Editing a nanobody against Arabidopsis At3g17800

Our target is the chloroplastic UV-B-induced protein At3g17800 from Arabidopsis thaliana.

Target sequence: ASSASNDASSGSSPKPIAPLQLQSPAGQFLSQILVSHPHLVPAAVEQQLEQLQTDRDSQGQNKDSASVPGTDIVLYRRIAELKENERRRTLEEILYALVVQKFMEANVSLVPSVSPSSDPSGRVDTWPTKVEKLERLHSPEMYEMIHNHLALILGSRMGDLNSVAQISKLRVGQVYAASVMYGYFLKRVDQRFQLEKTMKILPGGSDESKTSVEQAEGTATYQAAVSSHPEVGAFAGGVSAKGFGSEIKPSRLRSYVMSFDAETLQRYATIRSREAVGIIEKHTEALFGKPEIVITPEGTVDSSKDEQIKISFGGMKRLVLEAVTFGSFLWDVESHVDARYHFVLN

Starting nanobody, numbered sequentially along the chain: EVQLVESGGGLVKPGGSLRLSCAASGFTFSDYAAAWFRQAPGKEREFVSAISSGGSTTYADSVKGRFTISRDNAKNSLYLQMNSLRAEDTAVYYCAAYKLGYLSTYDSWGQGTLVTVSS

Predicted complex (target, then binder):
Amino acid sequence: ASSASNDASSGSSPKPIAPLQLQSPAGQFLSQILVSHPHLVPAAVEQQLEQLQTDRDSQGQNKDSASVPGTDIVLYRRIAELKENERRRTLEEILYALVVQKFMEANVSLVPSVSPSSDPSGRVDTWPTKVEKLERLHSPEMYEMIHNHLALILGSRMGDLNSVAQISKLRVGQVYAASVMYGYFLKRVDQRFQLEKTMKILPGGSDESKTSVEQAEGTATYQAAVSSHPEVGAFAGGVSAKGFGSEIKPSRLRSYVMSFDAETLQRYATIRSREAVGIIEKHTEALFGKPEIVITPEGTVDSSKDEQIKISFGGMKRLVLEAVTFGSFLWDVESHVDARYHFVLN
Amino acid sequence: EVQLVESGGGLVKPGGSLRLSCAASGFTFSDYAAAWFRQAPGKEREFVSAISSGGSTTYADSVKGRFTISRDNAKNSLYLQMNSLRAEDTAVYYCAAYKLGYLSTYDSWGQGTLVTVSS
């Protein structure tokens, strides 16, 4: 084949700054700025959003002209669908570029892919295990929740981060994506909590973390979390309730969230835009690969390949902290963009 | 908007053939696995055939050797060639598309097309 013609092997590409490669014209433009002049990304985004607004205004006028009965109504609808799909892709890539820029400002490198290295151990986690920069990006109250999330995922191995597990790559990706969603949720709640704390209008006892009620809630919270995140049990390899009870700490933000009615909780737990959901999926796909699927005769989807990877618990901790931070940044970025170009339906 | 629209159903005599089509729009069809299901009156919906995004096929035992599933990703279309039709093949046939994501399984269903096998 052509392997003998690869005489330019010394020209290996630099490590990418993010796992997802942007395909839209706006995304490719922003990717170049991210590499060369990352401080200019916000201004470049404003320019792209103004262009999107101009395009939307022009398309609205054209729709009115194209509503003449009995002519190319099907063609006009098809063209409008194509333009809407391109606008959505552009917004997704703007959101992603802004999240990547926030990681660069924090001096935190994103993991570029999860694949076996040339390392003799075969482990996928060649990235550093020190996570202080990631931990410091969150309010103290938010970090309390993140710590408990890590305890649920890592179990008794919170204190033995050098241990290595062999586990499904698909399941690690699912935990990563769930952790992105959790970070998005936590940031949304934390912003409300910090405002109410500053205004001294918090519900009773939310700022007091060491009451006996908080100890009981901490145990109940762990049981509820395990029930809602079955992937957590798979990572911990048969989690013991005795071991986890000692590592789950009371949390001020958890107490605050318990004051929400079910409707409010569901609303806060939902990603607001299709574009943000799309970026979580695409980013996670870029890290972990696209699952190969089989439809069972019962109509359910299953993976046709169960690729296993070796990863240390420290490497897993680093991935989960990155995922939560990504979700936290995504909430901020989504809100920022929506204020300038309305696209959120929720 | 995600849409699947079936066509090609109708009345056919036992031993005859029909070709069902399903047109997909509003999503990237090549990323999805796709399937045909059917529902006879008074019965539960049952699996007929599936084709993965990579082209691997699966068939229910009752249709193996008689039905052939195929896809044309350039036309965003799914097909079911039904040969040697029998009275028990009479049903509404549904097109479905599935994507396994990291956050969710994404699925879409058509409205169905009626196939009647009768002399």

All the structures and shifts in binding we discuss are a computer model's predictions, not measurements.

Our first mutant, Y98→N + Y102→S + L103→K in CDR3, scores far below its parent, the starting design. In the parent, Y98 rests on target I295 and V301, and L103 on target A177, M181, I280 and E281. Binder Y102 lies against a broad patch including target L170, F288 and P291, and hydrogen-bonds to the backbone there. The mutant cannot be placed reliably on the target. Polar replacements probably suit these largely nonpolar surfaces poorly, though we cannot single out one edit.

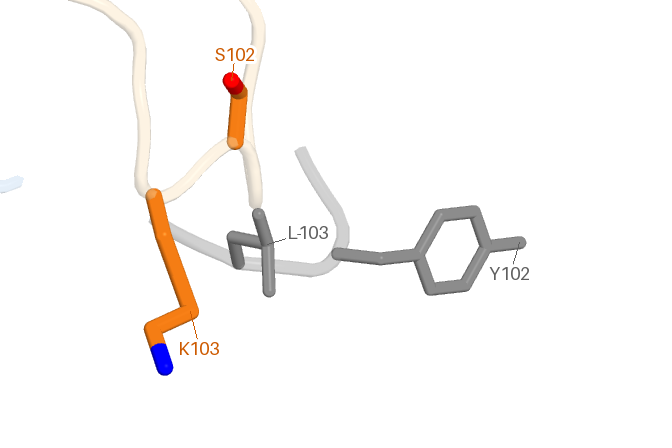
Y102→S and L103→K, with the old binder overlaid on the new pose; old side chains are gray, new ones orange, and target residues, wherever drawn, blue. Throughout, dashed lines are the polar contacts of just the one model drawn; some don't hold up in repeat predictions, and the text doesn't count them.

Next, A33→Y + Y98→W, in CDR1 and CDR3, is computed to be unfavorable. The larger Y33 hydrogen-bonds to the backbone of target I293 but leaves I295, while W98 trades target V301 for I293. Binder F37 also loses target G299. The added bulk may fit awkwardly here, and we keep the parent.

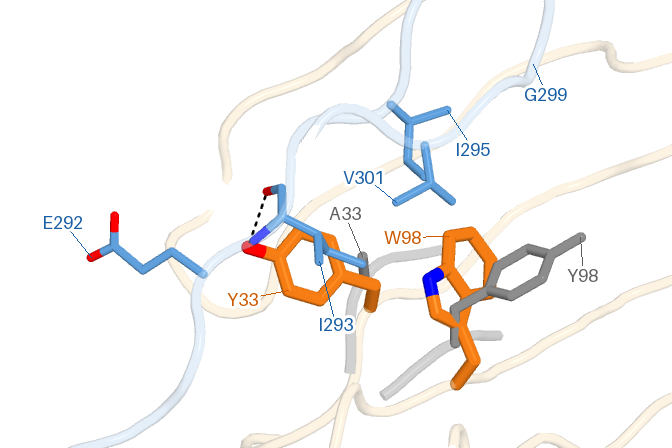
A33→Y and Y98→W with target I293, I295, G299 and V301.

With T28→D + A50→G + S108→H, one edit in each CDR, the mutant scores about level with the parent. Binder positions 28 and 108 make no lasting contact before or after, and removing the methyl group at 50 gives up a contact with target I295. The parent stays.

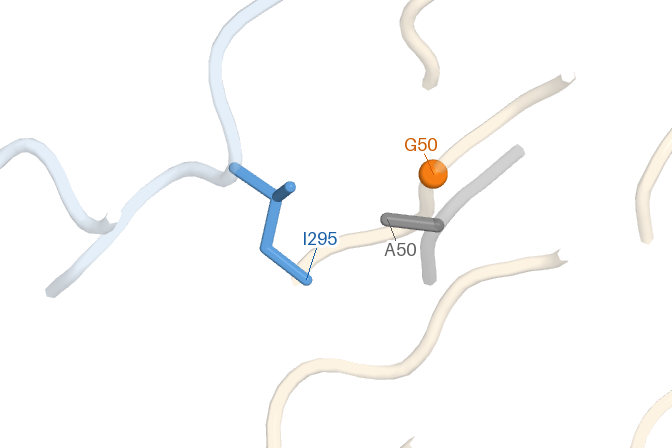
A50→G beside target I295.

Now take A35→R + A50→G + S108→H, which is expected to be a stronger binder. In CDR1, A35 hardly reaches target I295, whereas the long arginine lies against it and hydrogen-bonds to the backbone of target G299. Binder T58 also gains a hydrogen bond to the I295 backbone. Because the other two edits appear in the previous, neutral mutant, R35 is the likely contributor. All three pass into the new parent.

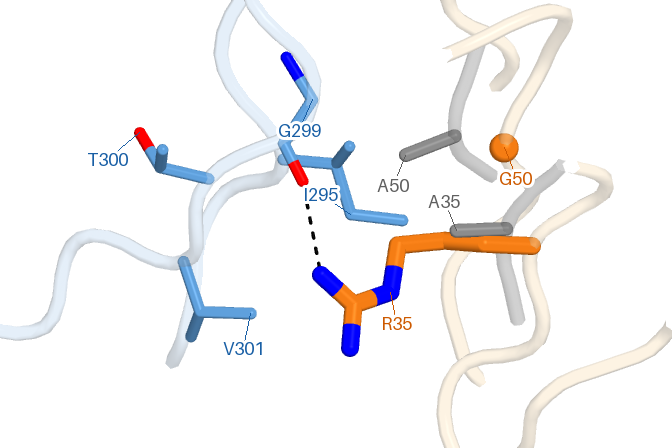
A35→R and A50→G with target I295, G299, T300 and V301.

A33→T + S52→T + K99→R, again spanning the three CDRs, is computed to be neutral. Both threonines turn glancing contacts with target I295 into packing, and arginine preserves the lysine's salt bridge to target E285. However, binder R35 and T58 lose contacts with I295, so gains and losses may cancel. We keep none of these edits.

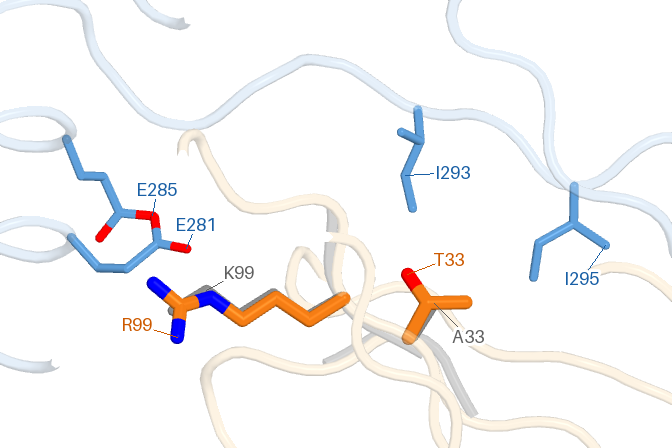
A33→T and K99→R with target E281, E285, I293 and I295.

The single CDR3 edit G101→T scores about the same as the parent. Glycine only grazes target E281, while threonine packs against it and adds a hydrogen bond. Meanwhile the backbones of binder Y102 and L103 lose their hydrogen bonds to that glutamate. It looks like an even trade, and the parent is unchanged.

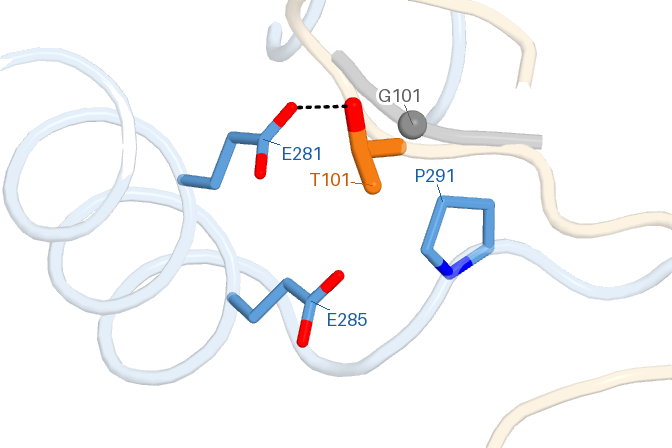
G101→T with target E281, E285 and P291.

We turn to S52→T + A97→T + G101→V, which scores slightly above the parent. T52 settles against target I295, and V101 against target E281, both scarcely reached before. Binder position 97 makes no steady contact either way, and the same backbone hydrogen bonds to E281 disappear. Extra packing may explain the small gain, but no edit is isolated. This mutant becomes the parent.

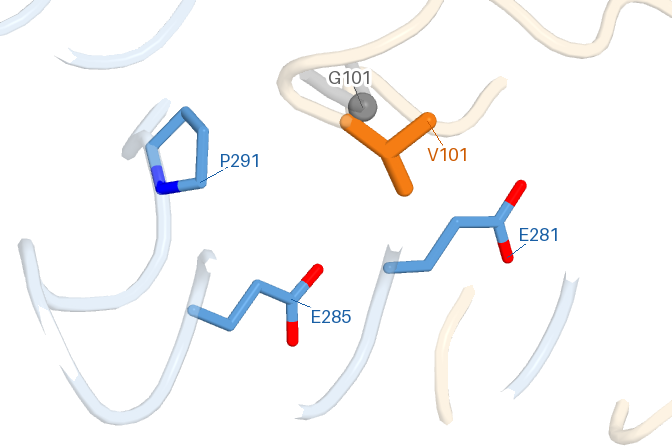
G101→V with target E281, E285 and P291.

On this background, K99→R alone is expected to bind about as well as the parent. The lysine now only brushes target E285, and arginine restores the salt bridge. But binder V101, L103 and Y106 stop packing against target E281, perhaps offsetting it. We stay with lysine.

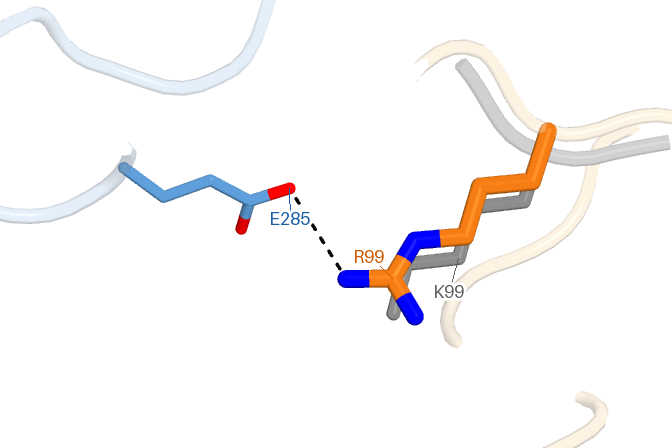
K99→R beside target E285.

G50→F + Y102→R is computed to be strongly unfavorable. The model finds no trustworthy arrangement, so we have only the old contacts to go on. Arginine puts a flexible, charged chain where the tyrosine ring spans target L170, G173, Q174, T284, F288 and P291. Phenylalanine adds a large ring where glycine just skims target I295. Either could disrupt the fit, and both are dropped.

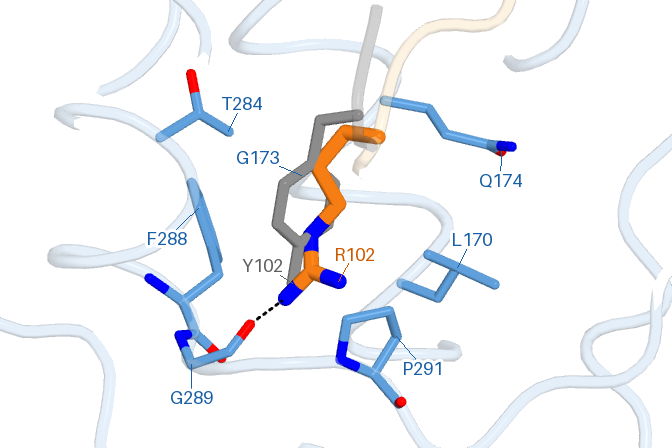
Y102→R with target L170, G173, Q174, T284, F288, G289 and P291.

For K99→R + V101→G + T105→Y, all in CDR3, the computed effect is neutral. Y105 reaches target S228, where threonine has no steady partner, and binder Y102 regains its backbone hydrogen bond to target E281. Against that, binder positions 101, 103 and 106 lose their packing on E281, and R99 forms no salt bridge. The parent remains.

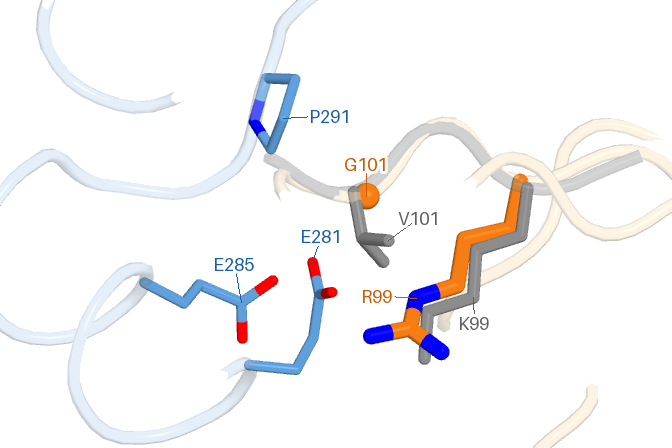
V101→G and K99→R with target E281, E285 and P291.

Pairing K99→R + V101→T gives a mutant that scores above the parent. R99 turns a marginal contact with target E285 into a salt bridge. Threonine, shaped much like valine, keeps the packing on target E281 and adds a hydrogen bond through its hydroxyl. Since K99→R alone is neutral on this same parent, V101→T makes the difference, at least alongside arginine. Recall that G101→T alone is neutral too, so the benefit seems to depend on context. We carry both edits forward.

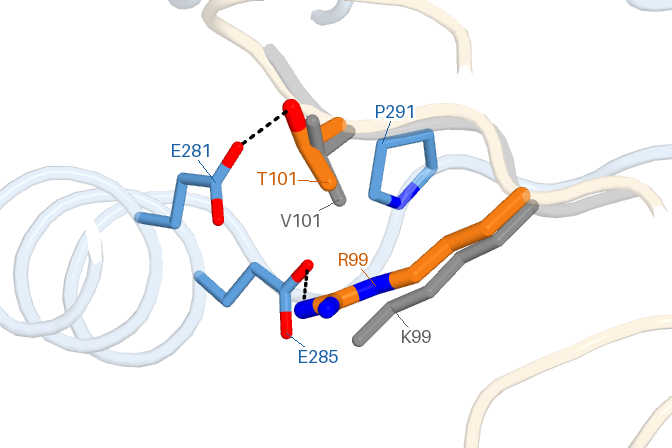
V101→T and K99→R with target E281, E285 and P291.

Back in CDR1, R35→L scores on a par with the parent. Leucine still lies against target I295 but cannot hydrogen-bond to target G299, while binder T58 gains contacts with target T296 and P297. This suggests that reaching I295 matters more at position 35 than charge does. Arginine stays in place.

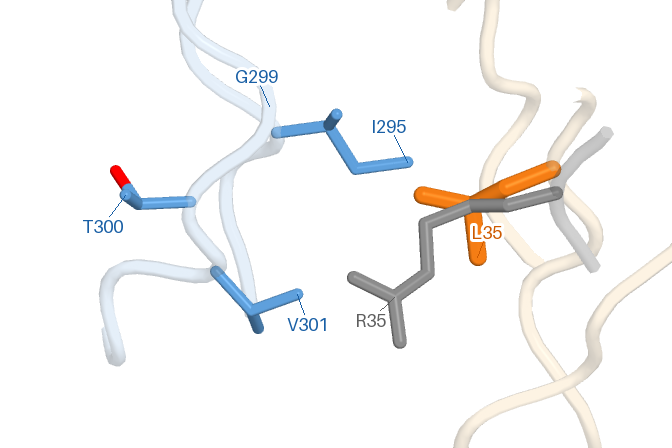
R35→L with target I295, G299, T300 and V301.

The mutant T52→F + Y98→I is expected to be a much weaker binder. F52 spreads across target I293, V294 and I295, while the shorter I98 keeps target V301 but loses I293. Binder T58 lets go of I295, and binder F47 of target P297. The new ring may displace its neighbors, or the missing tyrosine may leave a gap. Neither edit is kept.

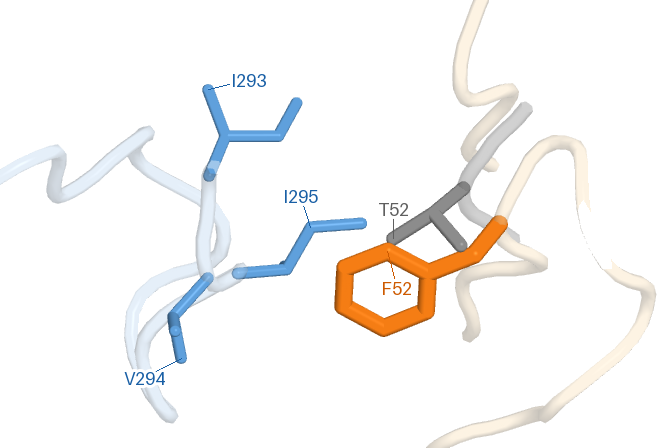
T52→F with target I293, V294 and I295.

S30→D + S53→T + T101→S is computed to make little difference. Binder positions 30 and 53, in CDR1 and CDR2, have no steady target partner in either form. Serine retains threonine's hydrogen bond and packing with target E281, suggesting that either small hydroxyl side chain can serve. We retain the parent.

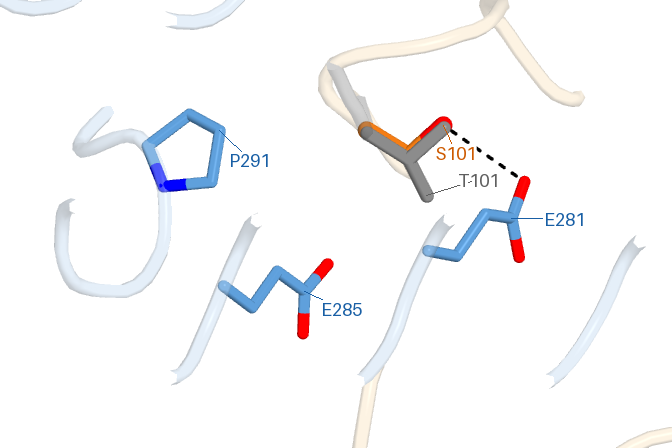
T101→S with target E281, E285 and P291.

The best design overall therefore carries A35→R + A50→G + S52→T + A97→T + K99→R + G101→T + S108→H. It scores far above the start, and its interface is predicted with confidence.

Final sequence: EVQLVESGGGLVKPGGSLRLSCAASGFTFSDYAARWFRQAPGKEREFVSGITSGGSTTYADSVKGRFTISRDNAKNSLYLQMNSLRAEDTAVYYCATYRLTYLSTYDHWGQGTLVTVSS

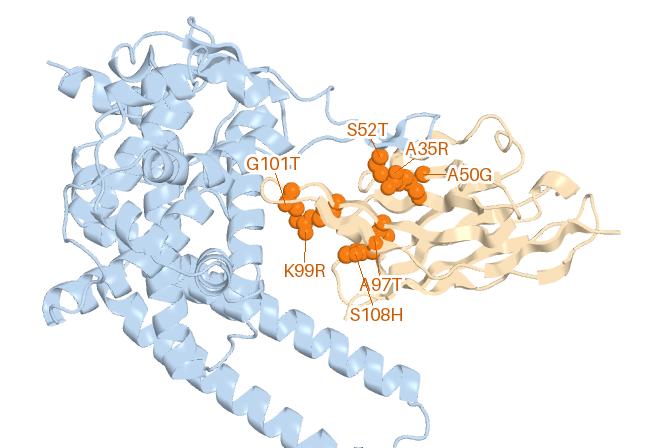
The whole final complex, with the target pale blue, the binder pale orange, and side chains that differ from the start as orange spheres.

So what does this target want? On its helices and adjoining loop, the predictions favor keeping binder Y102, with its ring and hydroxyl, flanked by nonpolar L100 and L103. At the acidic patch, they favor R99 facing target E285 together with threonine or serine at binder position 101, which joins Y106 in hydrogen-bonding to target E281. Binder D31 pairs with target K290, though no mutant tests it.

Along the target's stretch from I293 to V301, the predictions favor a side chain at binder position 35 long enough to reach I295, either arginine or leucine, with a compact residue at 52 and support from binder F47, T58 and Y98. They argue against crowding binder positions 33, 50 and 52 with aromatic rings, replacing Y98, or putting small polar or charged residues at 102 and 103, although each of those warnings comes from edits made in combination.